# Mutating a nanobody against an acyl carrier protein

A tryptophan, the only one in this Streptomyces acyl carrier protein, sits among helices at the site where a nanobody is modelled. All structures and outcomes here are computational predictions, not measurements, and still need experimental testing.

Target: MPHYRAKEDHREMQPMSDCYEALAYQLTHSFSIPRKKITPSATLDDVGLDSLGVVELFLSLQEIWGIPLDEGQVTPSLTIAQTATLIEKQLTAARGDTAP

Starting nanobody: QVQLQESGGGLVMTGGSLRLSCAVSGRTYLKYNVAWFRQAPGKEREFVSGMMWVRGTTYSADSVKDRFTISRDKTKNTVYLQMNSLKPEDTAVYYCAASFPFLPSSITDPSDMKYWGQGTQVTVSS

Predicted starting complex, target first:
């Protein structure tokens, strides 16, 4: 199991799987980040997003994905997995108002 | 994680109308874009009409834009395709498909779709 990391949260991961995959697609297609650099444990900084890139990602999550995010919630030190979990948490918190 | 179920297909006379429905279900919080494609026997699957869910922007192929309208019911999580003035060349299996919300504004490429419905037959007779 060399590719597995222990997760602190033991909840079912299926919704986070789509959120992770969608995030990976955006990093690849919008930010030209090689897919091989995108792993759950890599940070946004590790994959090559500078401060401007992180701001651009945050705005995309807000405006294109429709996610209610506050300034500063997405930072270069978040891992890809942590960013996907943040996205899921915000979508779950807003489910009564914005559920599709 | 997401299932798409089409309904509303059938047999109709030239000049008639049908309304297709695409019910989106499953454990999903992402606001997927939804598009309709169709495939006639011996032909490639082609884009018909699509909707960017968050912005509400719609797109339709030139061949149908004057006759087909895409719409949604947010409370039922359902997308509709109203097809008016149907012609025999509209005969096909119609599929709904869903893509991630951040993908390029082009929702006309089947290779960008993450989830597909099973399809519903529309047959337009003379």
């Amino acid at each position: 199991m060399p590719h597995y990391r222990a997760k602190e949260d033991h909840r079912e991961m299926q919704p986070m799987s789509d959120c992770y995959e969608a995030l990976a697609y955006q990093l690849t297609h919008s930010f030209s980040i090689p897919r091989k650099k995108i792993t759950p444990s890599a940070t946004l900084d590790d994959v090559g997003l500078d401060s401007l890139g992180v701001v651009e990602l945050f705005l995309s999550l807000q405006e294109i994905w429709g996610i209610p995010l506050d300034e500063g919630q997405v930072t270069p030190s978040l891992t890809i997995a942590q960013t996907a979990t943040l996205i899921e948490k915000q979508l779950t918190a807003a489910r009564g108002d914005t559920a599709p | 994680q997401v299932q798409l179920q089409e309904s509303g297909g059938g047999l109709v006379m030239t000049g008639g109308s049908l309304r297709l429905s695409c019910a989106v279900s499953g454990r999903t919080y992402l606001k997927y874009n939804v598009a309709w494609f169709r495939q006639a026997p011996g032909k490639e699957r082609e884009f018909v009409s699509g909707m960017m869910w968050v912005r509400g922007t719609t797109y339709s192929a030139d061949s149908v834009k004057d006759r087909f309208t895409i719409s949604r019911d947010k409370t039922k999580n359902t997308v509709y395709l109203q097809m008016n003035s149907l012609k025999p060349e509209d005969t096909a299996v119609y599929y709904c498909a869903a893509s991630f919300p951040f993908l390029p504004s082009s929702i006309t490429d089947p290779s960008d779709m993450k989830y597909w419905g099973q399809g519903t037959q529309v047959t337009v007779s003379s």

Numbering runs sequentially along each chain, without an antibody scheme. The starting nanobody, our first lead, reaches the target's Asp18 and Trp65 with both CDR1 and CDR3. Mutated residues always belong to the nanobody, and their contacts to the target.

## Tyrosine 32 to asparagine, tyrosine 115 to glutamate

Tyr32 in CDR1 and Tyr115 in CDR3 both hydrogen-bond to the target's Asp18. With both replaced, the modelled interaction gets much weaker, and no reliable pose emerges. Asparagine may be too short, and glutamate may repel the aspartate.

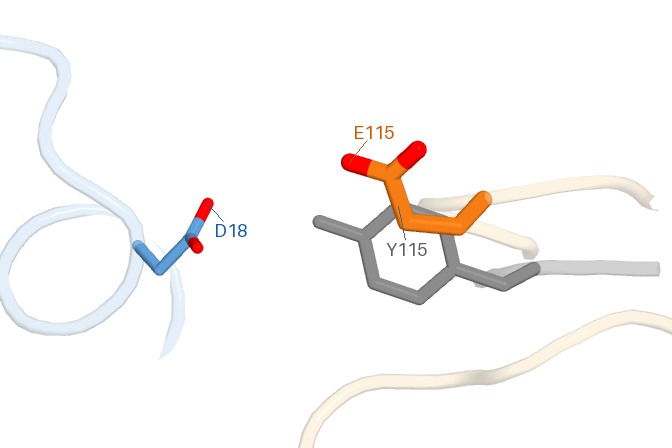
Tyrosine 115 to glutamate beside Asp18, with the old side chain gray, the new one orange and target residues blue. In every panel, a dashed line is a polar contact in that particular model; some don't hold up in repeat predictions, and the text doesn't count them.

## Phenylalanine 100 to leucine, proline 110 to leucine

In CDR3, Phe100 lies against the target's Asp18, Glu21, Ala22 and Tyr25, while Pro110 has no lasting contact. The modelled interaction gets stronger, making this the current lead.

Leu100 keeps only Asp18, and Leu110 stays clear. The pose moves, however: the nanobody's Tyr29 gains a hydrogen bond to Glu88, and its Leu30 backbone gains one to Trp65. This reseating may explain the gain, which neither mutation can claim alone.

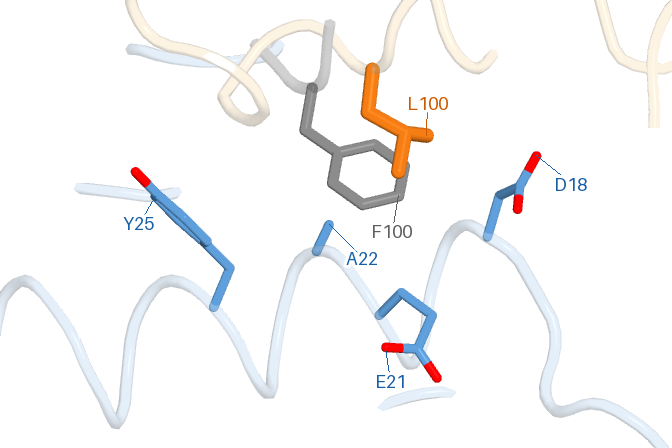
Phenylalanine 100 to leucine, with Asp18, Glu21, Ala22 and Tyr25.

## Lysine 31 to alanine, leucine 103 to arginine

Lys31 in CDR1 hydrogen-bonds to the target's Trp65 backbone, and Leu103 in CDR3 rests on Tyr25. Predicted binding falls sharply, leaving no dependable pose. Alanine cannot make that side-chain bond, and arginine puts charge at a hydrophobic contact.

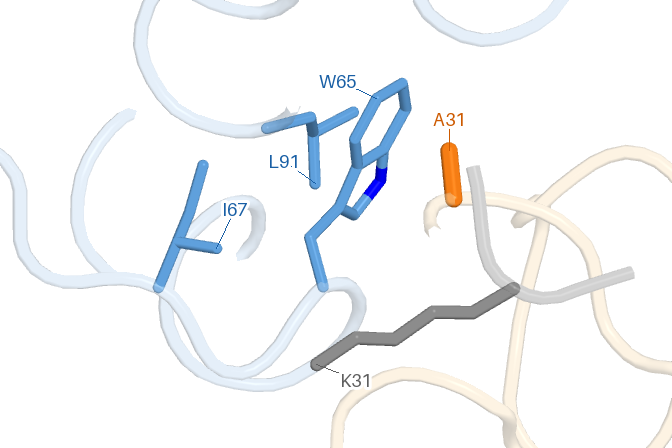
Lysine 31 to alanine, with Trp65, Ile67 and Leu91.

## Leucine 30 to isoleucine

Leu30 in CDR1 nestles against the target's Cys19 and Trp65. This mutant's modelled interaction is weaker. Ile30 keeps Cys19 and the backbone bond but loses packing against Trp65, and the nanobody's Lys31 loses its bond as the pose shifts. Branching nearer the backbone probably fits less well.

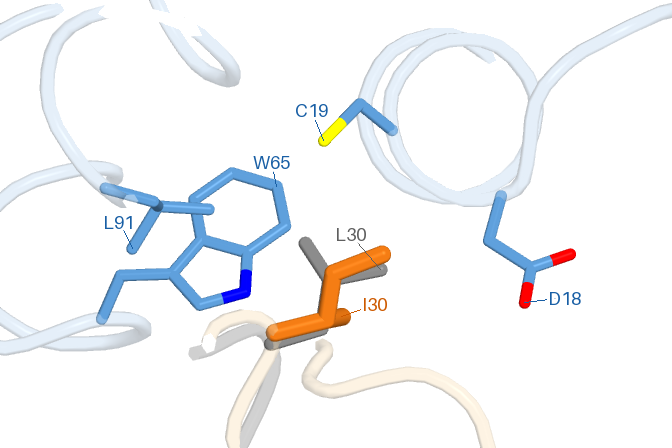
Leucine 30 to isoleucine, with Cys19 and Trp65.

## Phenylalanine 102 to glycine

Phe102 in CDR3 covers the target's Glu21, Ala22, Tyr25 and Ile64. Removing its ring leaves the modelled interaction essentially unchanged, and the current lead stays. Gly102 only grazes the surface, but a new salt bridge from the nanobody's Lys114 to Glu21 may compensate.

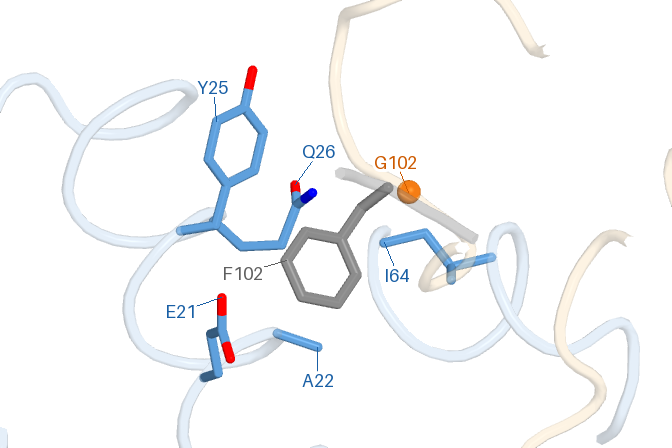
Phenylalanine 102 to glycine, with Glu21, Ala22, Tyr25 and Ile64.

## Arginine 55 to phenylalanine, leucine 103 to aspartate

Arg55 in CDR2 makes no consistent contact, while Leu103 leans on the target's Tyr25. The modelled interaction weakens greatly, and placement becomes uncertain. Charge at 103 is again a suspect, though again it is not tested alone.

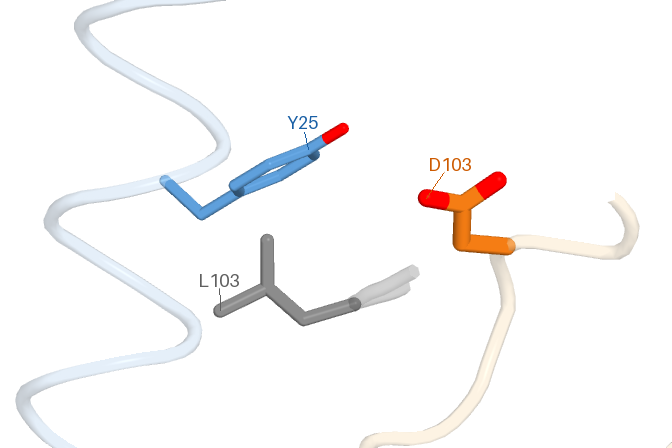
Leucine 103 to aspartate near Tyr25, overlaid on the earlier pose.

## Glycine 26 to tyrosine, leucine 30 to glutamate

In CDR1, Gly26 has no regular partner, whereas Leu30 meets the target's Cys19 and Trp65. The result is a far weaker modelled interaction with no trustworthy pose. A carboxylate probably suits this nonpolar patch poorly, and losing glycine may strain the loop.

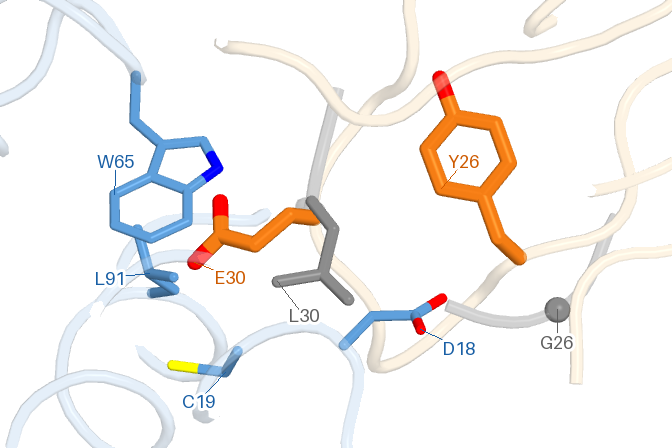
Leucine 30 to glutamate and glycine 26 to tyrosine on the earlier pose, with Cys19 and Trp65.

## Tyrosine 29 to arginine, tyrosine 32 to phenylalanine, phenylalanine 102 to isoleucine

Tyr29 in CDR1 hydrogen-bonds to the target's Glu88 and touches Leu91 and Thr92. Tyr32 bonds to Asp18, and Phe102 spans Glu21, Ala22, Tyr25 and Ile64. Predicted binding drops steeply, without a settled pose. Losing both tyrosine hydroxyls is a plausible cause.

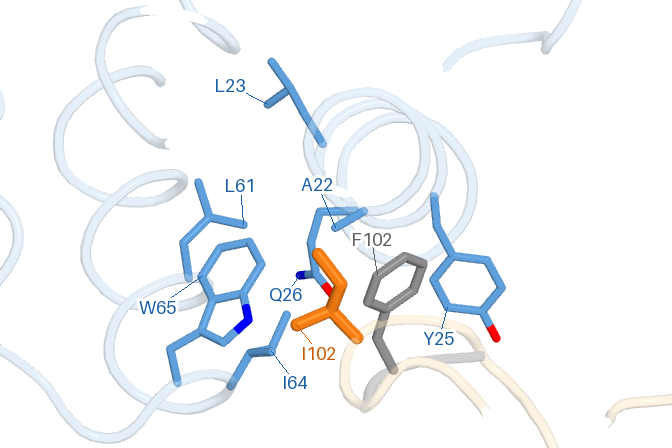
Phenylalanine 102 to isoleucine on the earlier pose, with Ala22, Tyr25 and Ile64.

## Tyrosine 32 to glycine, phenylalanine 102 to valine

Tyr32 holds the target's Asp18, and Phe102 lies across Ala22 and Tyr25. The modelled interaction becomes much weaker and the pose unreliable. Since position 102 tolerates even glycine, suspicion falls mainly on losing Tyr32.

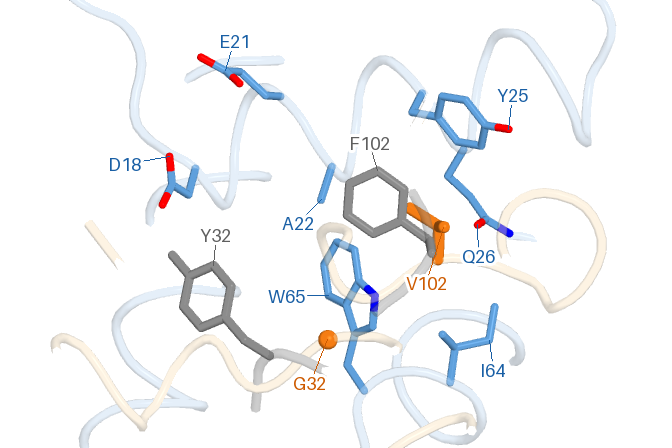
Phenylalanine 102 to valine and tyrosine 32 to glycine, with Asp18, Ala22 and Tyr25.

## Arginine 55 to tyrosine, leucine 100 to threonine

Arg55 has no stable partner, and Leu100 touches the target's Asp18. This pair greatly weakens the modelled interaction and yields no convincing pose. Threonine may be too small, or an aromatic at 55 disruptive; the contacts cannot say.

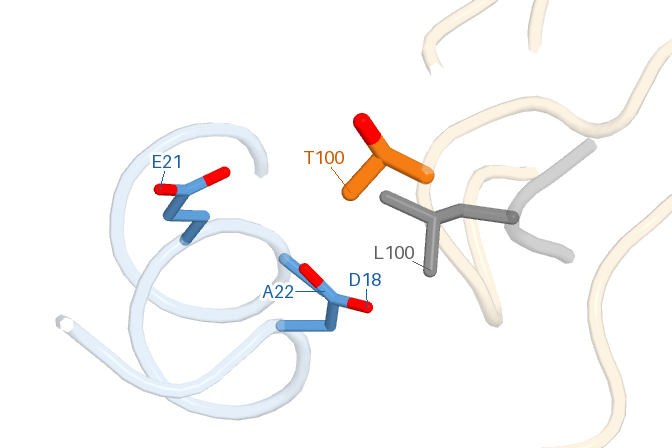
Leucine 100 to threonine, with Asp18, Glu21 and Ala22.

## Tyrosine 29 to leucine, phenylalanine 102 to leucine, lysine 114 to arginine

Tyr29 bonds to the target's Glu88, Phe102 contacts Tyr25 and its neighbours, and Lys114 in CDR3 forms a salt bridge with Asp18. The modelled interaction is far weaker, its pose unresolved. Leucine cannot replace Tyr29's hydrogen bond, though any of the mutations may contribute.

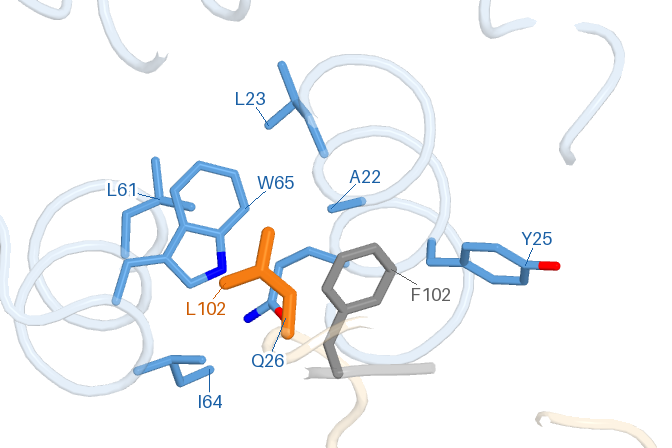
Phenylalanine 102 to leucine, with Ala22, Tyr25 and Ile64.

## Tyrosine 29 to phenylalanine, phenylalanine 102 to tyrosine

One hydroxyl leaves Tyr29, which bonds to the target's Glu88, and another joins Phe102, beside Ala22 and Tyr25. The modelled interaction gets weaker. In a shifted pose, Phe29 loses that bond and Thr92, while Tyr102 loses Glu21 and Ala22. The hydroxyl at 29 probably helps position CDR1.

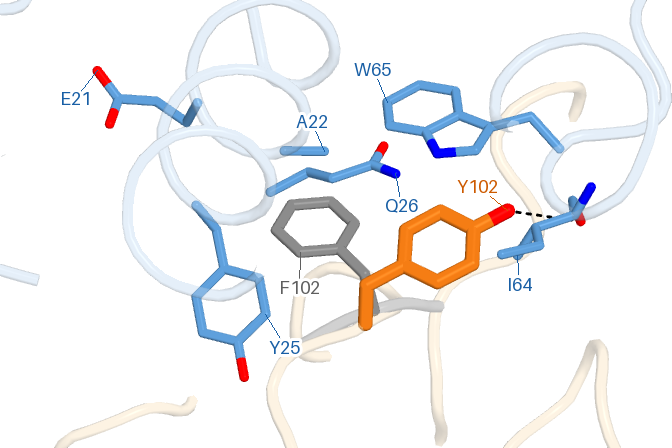
Phenylalanine 102 to tyrosine, with Glu21, Ala22, Tyr25 and Ile64.

## Arginine 27 to lysine

Arg27 in CDR1 forms a salt bridge with the target's Glu88. Lysine strengthens the modelled interaction, and this mutant becomes the current lead. The bridge persists and the pose adjusts, but the contacts do not explain the gain.

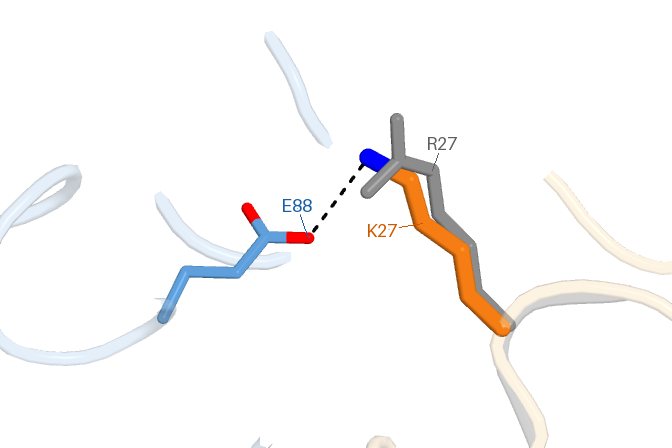
Arginine 27 to lysine beside Glu88.

## Phenylalanine 102 to glycine, proline 104 to lysine, serine 106 to glycine

Phe102 now touches the target's Ala22, Tyr25 and Ile64; Pro104 and Ser106, also in CDR3, lack steady partners. A stronger modelled interaction results, and all three mutations enter the current lead.

The backbone of Gly102 hydrogen-bonds to Gln26, and that of Lys104 to Tyr25. Gly106 makes no lasting contact, and the nanobody's Leu30 stops packing against Trp65. Replacing proline frees a backbone NH and glycines add flexibility, so the loop may settle better against the helix. Glycine 102 alone was neutral earlier, suggesting its companions matter.

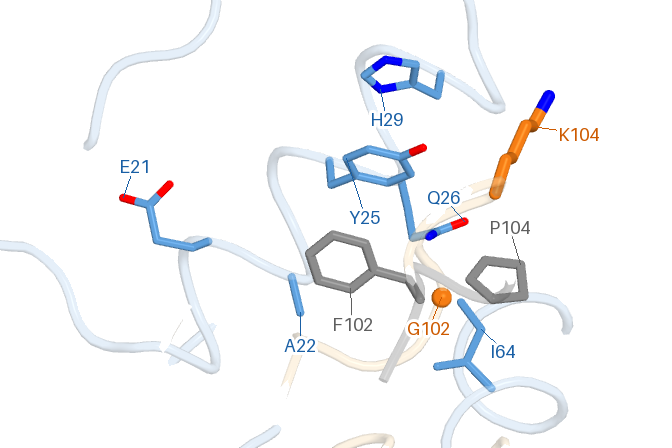
Phenylalanine 102 to glycine and proline 104 to lysine, with Tyr25 and Gln26.

## Lysine 27 to arginine, leucine 100 to phenylalanine, glycine 102 to phenylalanine

Lys27 pairs with the target's Glu88, Leu100 touches Asp18 and Glu21, and Gly102 bonds to Gln26. Restoring the starting residues makes the modelled interaction much weaker, with no credible pose. The rings may crowd the altered CDR3.

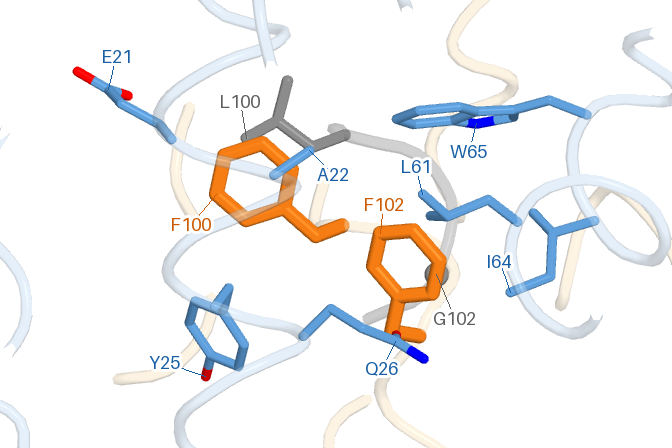
Glycine 102 and leucine 100 to phenylalanine, with Glu21, Tyr25 and Gln26.

## Tyrosine 32 to asparagine

Tyr32 both presses against and hydrogen-bonds to the target's Asp18. This single mutation weakens the modelled interaction severely. Asn32 scarcely reaches Asp18, and the nanobody's Lys104 loses its bond to Tyr25. Polarity alone seems insufficient without tyrosine's reach.

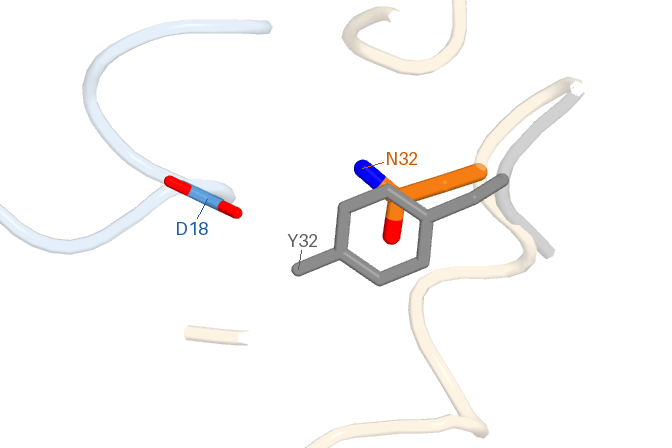
Tyrosine 32 to asparagine beside Asp18.

## Lysine 27 to isoleucine, tyrosine 29 to glycine, tyrosine 32 to threonine

Lys27 and Tyr29 engage the target's Glu88, Tyr29 also lines Leu91, Thr92 and Arg95, and Tyr32 bonds to Asp18. Predicted binding plunges, and no pose is dependable. CDR1 probably loses its hold on both acidic residues.

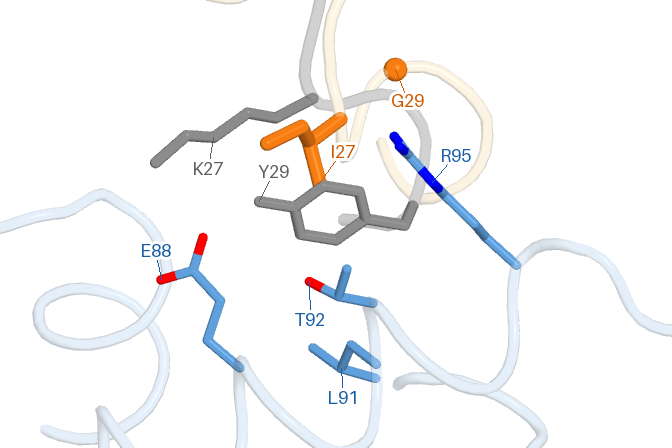
Tyrosine 29 to glycine and lysine 27 to isoleucine on the earlier pose, with Glu88, Leu91, Thr92 and Arg95.

## What the predictions favor

The best design carries Lys27, Leu100, Gly102, Lys104, Gly106 and Leu110. Its modelled interaction is far stronger than the starting nanobody's, and its interface is confidently predicted.

Final nanobody: QVQLQESGGGLVMTGGSLRLSCAVSGKTYLKYNVAWFRQAPGKEREFVSGMMWVRGTTYSADSVKDRFTISRDKTKNTVYLQMNSLKPEDTAVYYCAASLPGLKSGITDLSDMKYWGQGTQVTVSS

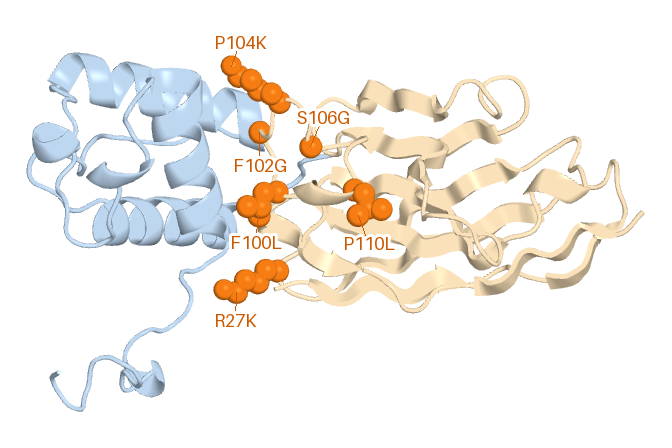
The final complex, target pale blue and nanobody pale orange, with mutated side chains as orange spheres.

The predictions favor hydrogen-bond donors and positive charge around the target's acidic residues. Asp18 takes the nanobody's Tyr32, Tyr115 and Lys114, with Leu100 alongside; Tyr32 has the clearest support. Glu88 takes Lys27 and Tyr29, whose ring lies along the same helix.

Near the target's Cys19 and Trp65, the models prefer leucine to isoleucine at nanobody position 30, with Lys31 bonding to the tryptophan's backbone. The target's Tyr25 and Gln26 suit a flexible CDR3 offering backbone hydrogen bonds and a nonpolar Leu103.

Avoid shortening Tyr32 or branching position 30 near its backbone. On the less certain evidence of combined mutations, also avoid removing Tyr29's hydroxyl, placing charge at 30 or 103 or an acid at 115, and returning bulky rings to 100 and 102 in the final loop.